# Side-chain replacements in a minibinder against the ATP synthase epsilon chain

The target is the ATP synthase epsilon chain from Phoenicibacter congonensis.

Target sequence: MAQSTIHCTVAVPNRQLFDGEVYYASVPGSEGQFGVLPGHELIMSLTKKGGVCTLYRDEAHTDAFEILLYDGIAQMIGNELTILGRLGKWCSRINGEEMRERLAAQKQLVEQLEADQAAENGDKAKLEEAKYRMNWYEIQVEWAQKNNK

Starting binder sequence: MSKSKSNPEIVIRALKLIAKESGEELADWAFYVVIELRSDDDEGSDLSESDKKEVLEVIEELLKNKGLPFPFQ

The two are predicted to dock like this:
Amino acid sequence: MAQSTIHCTVAVPNRQLFDGEVYYASVPGSEGQFGVLPGHELIMSLTKKGGVCTLYRDEAHTDAFEILLYDGIAQMIGNELTILGRLGKWCSRINGEEMRERLAAQKQLVEQLEADQAAENGDKAKLEEAKYRMNWYEIQVEWAQKNNK
Amino acid sequence: MSKSKSNPEIVIRALKLIAKESGEELADWAFYVVIELRSDDDEGSDLSESDKKEVLEVIEELLKNKGLPFPFQ
Repeated sequence: MAQSTIHCTVAVPNRQLFDGEVYYASVPGSEGQFGVLPGHELIMSLTKKGGVCTLYRDEAHTDAFEILLYDGIAQMIGNELTILGRLGKWCSRINGEEMRERLAAQKQLVEQLEADQAAENGDKAKLEEAKYRMNWYEIQVEWAQKNNK
Repeated sequence: MSKSKSNPEIVIRALKLIAKESGEELADWAFYVVIELRSDDDEGSDLSESDKKEVLEVIEELLKNKGLPFPFQ
């Protein structure tokens, strides 16, 4: 007898974003969006370009709950879908103006750290971390622009 | 209702899956997981200090088994 829902958990390394039953999940795979239904088993990498994980808690798949994810891995075994994003945020929590301000500030930090590196007074890991955070803000700004937020 | 907390087992399970597929991918993920565990970002963390230590210890073990260095050393 086929199950009608999937138990889905979405997390990032330091925080859980969602845990509950869904009828359908659309996962932002490295090869494109992939739909996950009850009875599937899978393992896949998520896109490194940032993508939206969409969860439908209604049978008609009409009410979308959206999580922006950057990179990650998804596994479906025993009707349990587990998604670990490297970074992630509920799309409803994205504020375009705030993210544009943070991106601008982060760009200044990256420029400063690059100058330090060029002067042989830098911390390579710190620069890489700052660029990583800058990229995350860029992804959120892009989402906000596309969605008039 | 309170938010569910991230379970360190989710992160650990994913890292073990990644390690089985690629040492290079494991090293890359380890670097960024360590960053997030040490981060004071806006969204915060729902892992306890002991949970973070458990994850870091698993990362160290997985990297050691692949002959890879722990990040930020």

All structures and binding outcomes described here are computed predictions rather than measurements.

1. The predicted verdict on A14R is essentially unchanged binding. Ala14, in the binder's first helix, rests against the target's Leu84. Arginine keeps that contact and reaches the target's Ile73, while the binder's Val11 also meets Leu84. The added nonpolar contact may be offset by the cost of bringing a charge near hydrophobic side chains. The starting design remains the baseline.

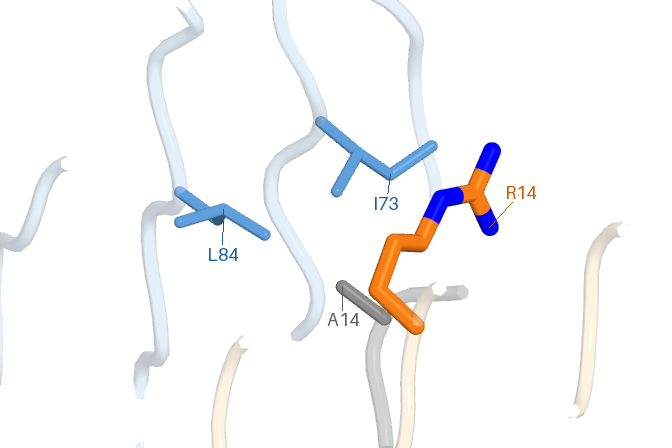
A14R beside target residues Ile73 and Leu84, with the old side chain in gray, the new one in orange and the target's residues in blue. Each close-up shows one of several predicted models, with close polar atoms joined by dashes; only those that persist from model to model count as bonds in the text.

2. The predicted binding outcome for D40P, relative to the baseline, is a gain. Asp40, in the loop after the binder's second helix, has no lasting contact with the target, whereas proline lies against the target's Asn14. Hydrogen bonds form from the binder's Ser45 to Asn14 and from its Ser39 backbone to the target's Arg133, although the bond from its Asp46 to the target's Gln16 backbone disappears. Proline restricts backbone rotation and may hold the loop in a suitable shape. D40P is carried forward.

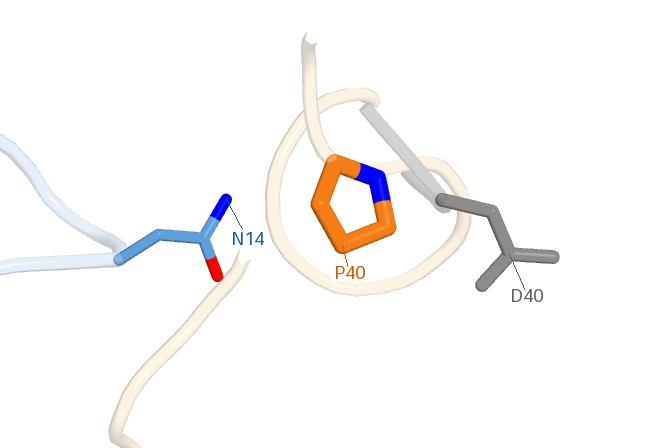
D40P with the target's Asn14.

3. Following P40Y, the complex is predicted to be much less stable. Tyrosine gives up proline's contact with the target's Asn14 and finds no consistent partner, and the binder's Ser39 backbone loses its hydrogen bond to the target's Arg133. A large aromatic side chain apparently cannot substitute for the compact ring that shapes this loop. The baseline keeps Pro40.

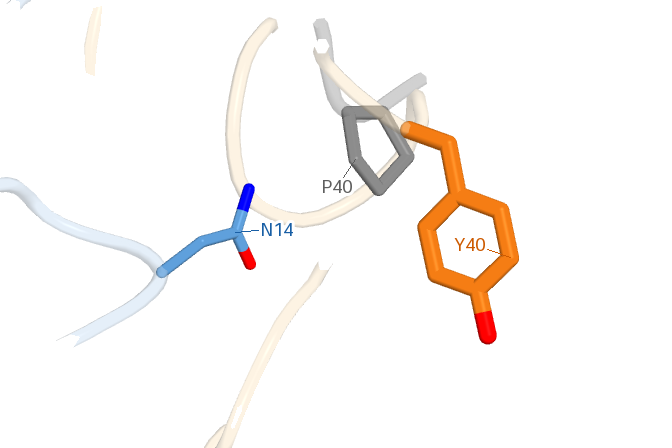
P40Y with the target's Asn14.

4. Here P40A is examined, and predicted binding is diminished by it. Alanine only grazes the target's Asn14 and Arg133, where proline sits firmly against Asn14. Since aspartate, tyrosine and alanine all fare worse than proline, its advantage probably comes from the ring's fit and backbone constraint, which a small nonpolar side chain alone does not supply. Pro40 is retained.

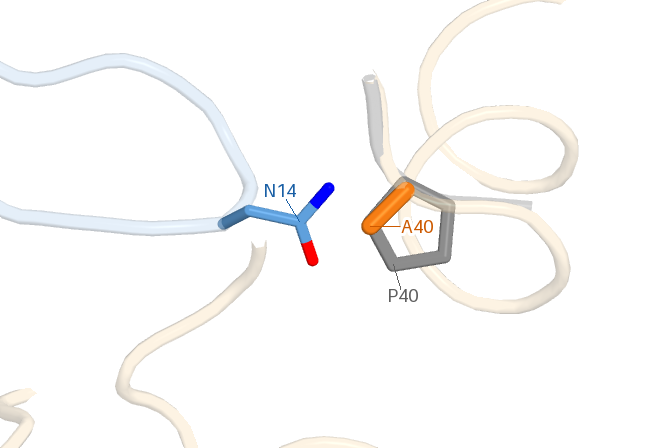
P40A with the target's Asn14.

5. The N7L replacement boosts predicted affinity for the target. Asn7, at the start of the binder's first helix, hydrogen-bonds to the backbone of the target's Val12 and touches its Arg15. Leucine forfeits the hydrogen bond but lies against the target's Asn14 as well as Arg15. Even polar residues offer carbon-rich surfaces, and covering these may be worth more than a bond that competes with water. A salt bridge also appears between the binder's Glu25 and the target's Lys48. N7L joins D40P in the baseline.

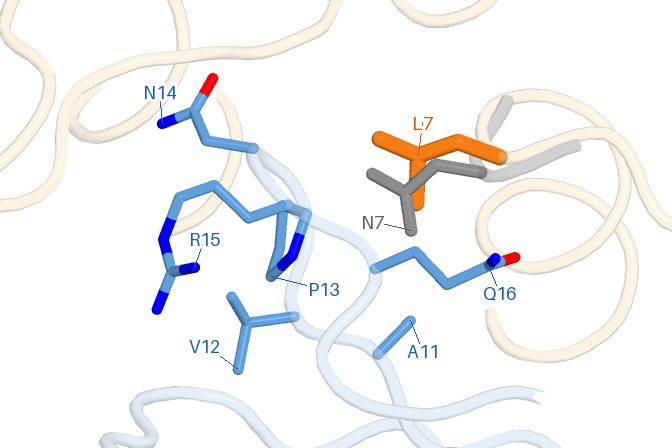
N7L with the target segment from Ala11 to Gln16.

6. As for D42E, the binder is predicted to bind about as well as before. Asp42, in a binder loop, forms a salt bridge with the target's Arg102 while lying near its similarly charged Glu98. The longer glutamate leaves both and pairs with the target's Lys89. Exchanging one basic partner for another seems an even trade, and Asp42 stays.

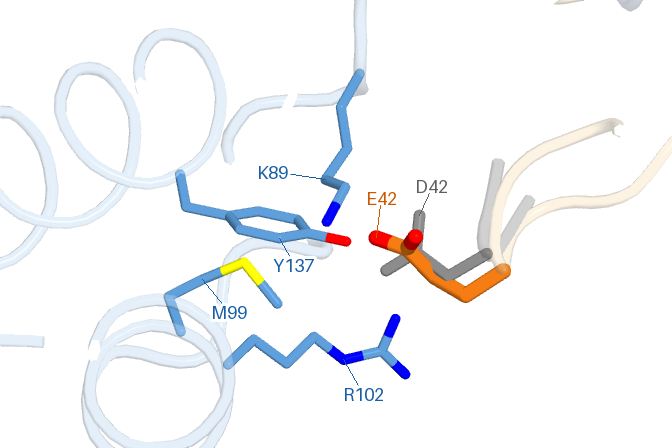
D42E with the target's Lys89, Met99, Arg102 and Tyr137.

7. The predicted verdict on A14R, now made alongside Leu7 and Pro40, is reduced binding. As in step 1, arginine adds the target's Ile73 to alanine's contact with Leu84. This time, however, the binder's Leu17 loses its hold on the target's Ile43, Ile73 and Gln75. Arginine plausibly crowds out this neighbor one helical turn away, which illustrates how a replacement can behave differently in a new background. Ala14 is kept.

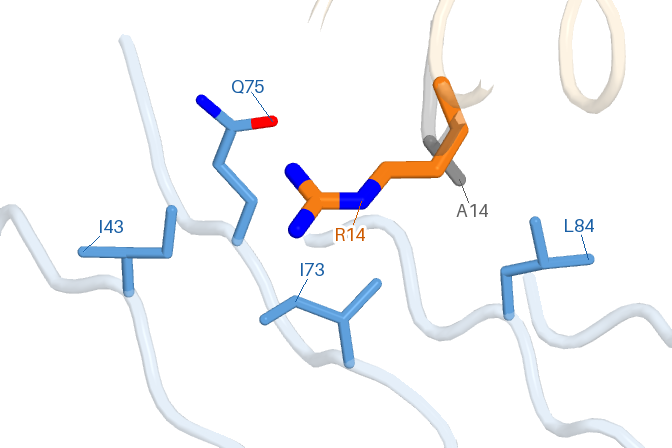
A14R with the target's Ile43, Ile73, Gln75 and Leu84.

8. For E21Q, the computed binding outcome against the baseline is neither a gain nor a loss. Glu21, in the binder's first helix, has no persistent target partner, and glutamine merely brushes the target's Ile43 and Ile73. The position appears too peripheral for removal of its charge to matter, and the replacement is not adopted.

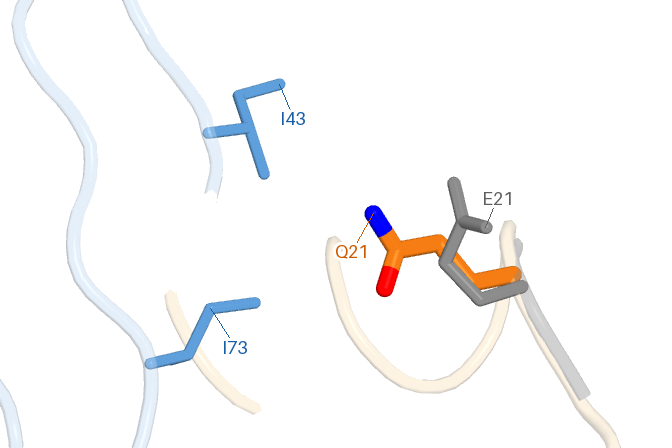
E21Q with the target's Ile43 and Ile73.

9. Following E36R, the modelled complex is less stable. Glu36, in the binder's second helix, makes a salt bridge with the target's Arg133 and a backbone hydrogen bond to its Asn14. Arginine loses both and only skims the target's Pro13, Asn14 and Leu87. The binder's Ser39 also loses its bond to Arg133. The charge reversal probably replaces attraction with repulsion and unsettles the adjoining loop. Glu36 remains in the baseline.

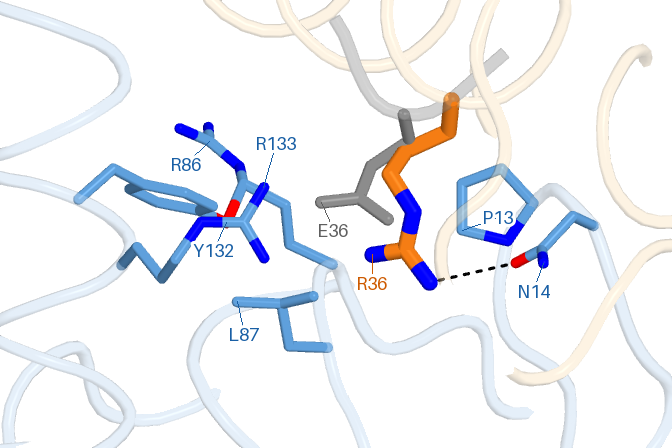
E36R with target residues including Pro13, Asn14, Leu87 and Arg133.

10. This step examines M1S, which leaves predicted binding largely unaffected. Neither methionine nor serine at the binder's amino terminus keeps in contact with the target, so the change from a hydrophobic to a small polar side chain has no evident bearing on the interface. The baseline retains Met1.

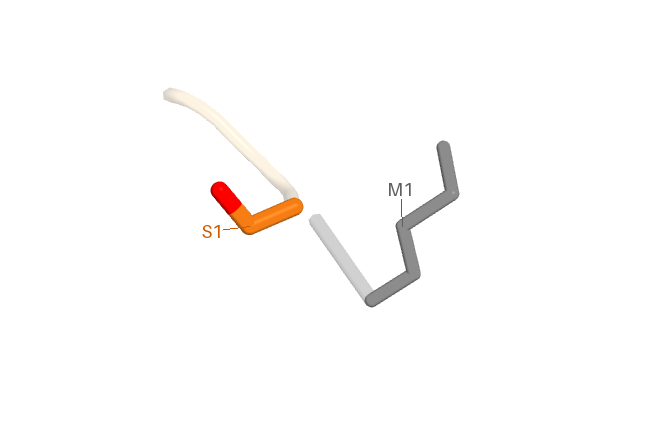
M1S, with no target residue near enough to be drawn.

11. The L7E replacement compromises predicted affinity. Leucine's contacts with the target's Asn14 and Arg15 vanish, and glutamate establishes no steady interaction, even with the oppositely charged Arg15. Salt bridges from the binder's Lys5 and Glu25 to the target's Glu80 and Lys48, respectively, are also lost. Together with the comparison to asparagine, this suggests that the site prefers nonpolar packing to a polar partner. Leu7 is kept.

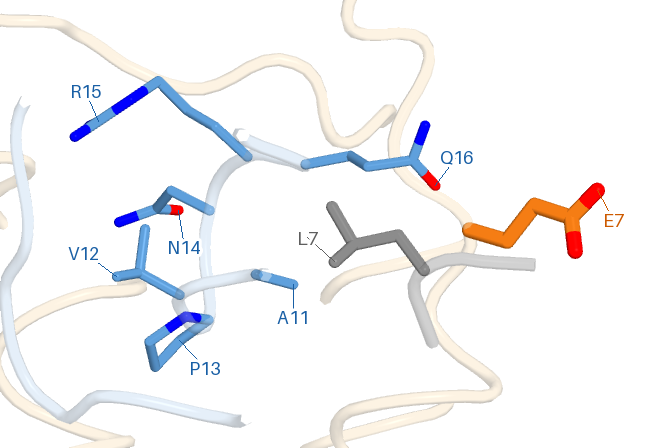
L7E with the target segment from Ala11 to Gln16.

12. As for V33T, the binder ends up with far weaker predicted binding. Val33, in its second helix, sits against the target's Pro13, whereas threonine holds no regular contact. The binder shifts on the target, and its Glu36 and Ser45 lose their hydrogen bonds to the target's Asn14. Threonine resembles valine in shape but has a hydroxyl in place of a methyl, so a small hydrophobic contact probably helps to position the whole binder. Val33 stays.

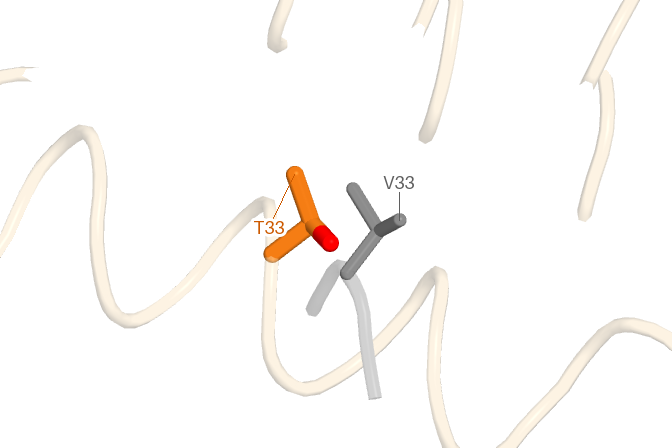
V33T, with the old binder superimposed on the new pose and no target residue near enough to be drawn.

13. The computed verdict on E36G is weaker binding. Glycine has no side chain to pair with the target's Arg133, and the backbone hydrogen bond to its Asn14 also goes, leaving only faint contact with the target's Pro13 and Asn14. Because both removing and reversing the charge are unfavorable, the salt bridge itself probably matters, although glycine may also loosen the helix. Glu36 is retained.

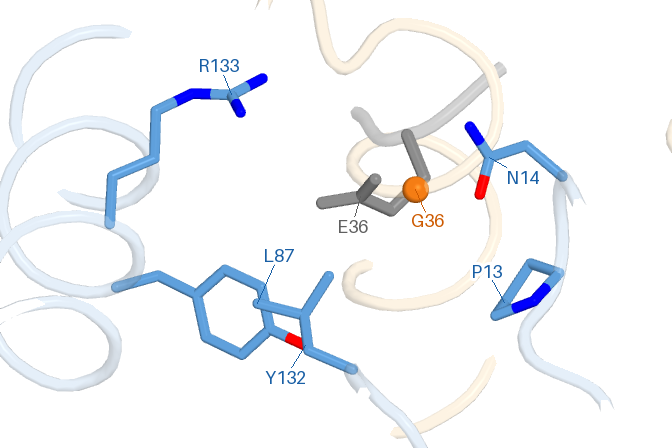
E36G with target residues including Pro13, Asn14 and Arg133.

14. The predicted binding outcome for W29Y, compared with the baseline, is a large loss. Trp29, in the binder's second helix, covers the target's Asp71, Gly72, Gly85 and Arg86. Tyrosine keeps Arg86 and picks up the target's Leu84 but leaves the rest. Glycines expose the target's backbone, and the broad indole ring likely covers that surface better than a smaller phenol can. Trp29 remains.

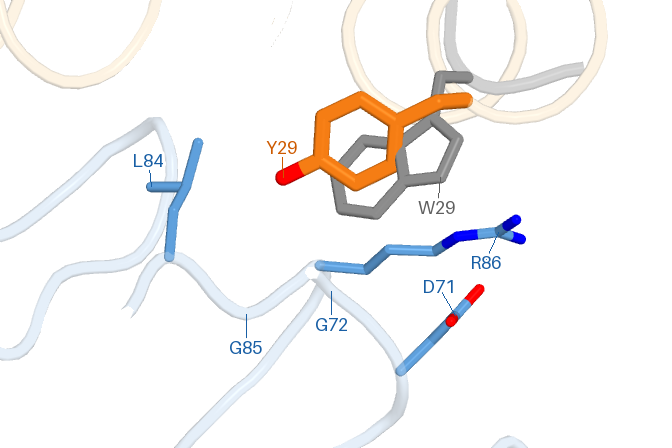
W29Y with the target's Asp71, Gly72, Leu84, Gly85 and Arg86.

15. Following K16R, the complex is expected to be about equally stable. Lys16 lies in the binder's first helix without consistently engaging the target, and arginine does likewise. With the positive charge preserved and no partner acquired, there is little apparent reason for a change. The baseline keeps Lys16.

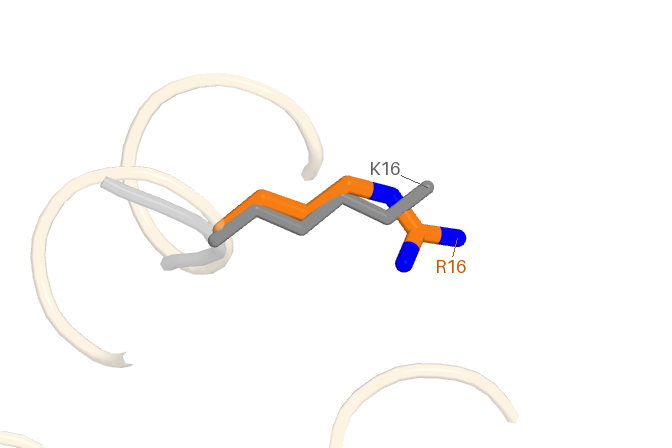
K16R, with no target residue near enough to be drawn.

16. Here E25S is examined, and modelled binding is essentially unaffected. Glu25, in the binder's second helix, pairs with the target's Lys48 but also lies near its negatively charged Asp71. Serine engages neither, so the lost attraction and the relieved repulsion may roughly cancel. The replacement is not carried forward.

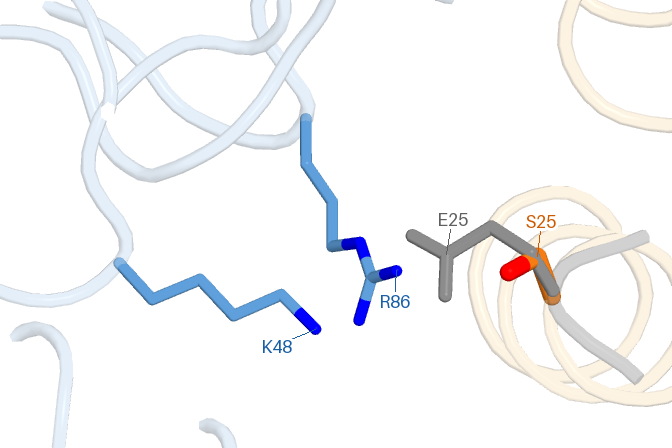
E25S with the target's Lys48 and Arg86.

The best design overall carries D40P and N7L. It is predicted to bind far better than the starting design, and its interface is modelled with confidence.

Final binder sequence: MSKSKSLPEIVIRALKLIAKESGEELADWAFYVVIELRSPDDEGSDLSESDKKEVLEVIEELLKNKGLPFPFQ

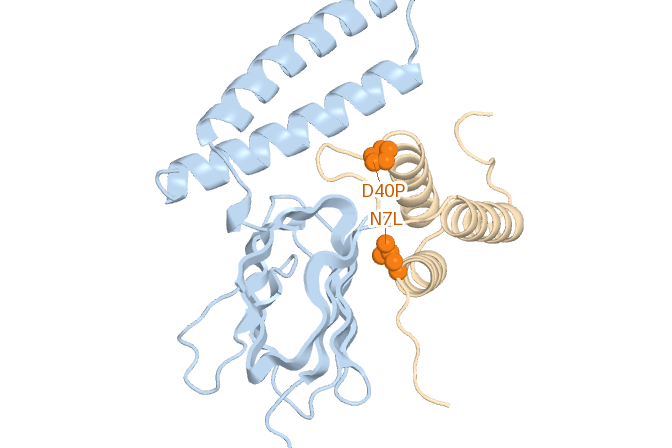
The whole final complex, with the target in pale blue, the binder in pale orange and the side chains changed by N7L and D40P as orange spheres.

Against this target, the predictions favor a binder that closely surrounds the target's Pro13, Asn14 and Arg15. On the binder, this calls for a nonpolar leucine at position 7, a hydrophobic valine at 33 and a proline at 40 in the adjoining loop. They also favor a broad tryptophan ring at 29, over the target's Gly72 and Gly85, and an acidic side chain at 36 to meet its Arg133. A small residue at binder position 14 appears to leave room for the neighboring Leu17.

The largest predicted penalties come from tyrosine at binder position 29 or 40 and threonine at 33. Glutamate at 7, arginine at 14, arginine or glycine at 36 and alanine at 40 are also best avoided. Binder positions 1, 16, 21, 25 and 42 tolerate the replacements tried, but gain no predicted affinity from them.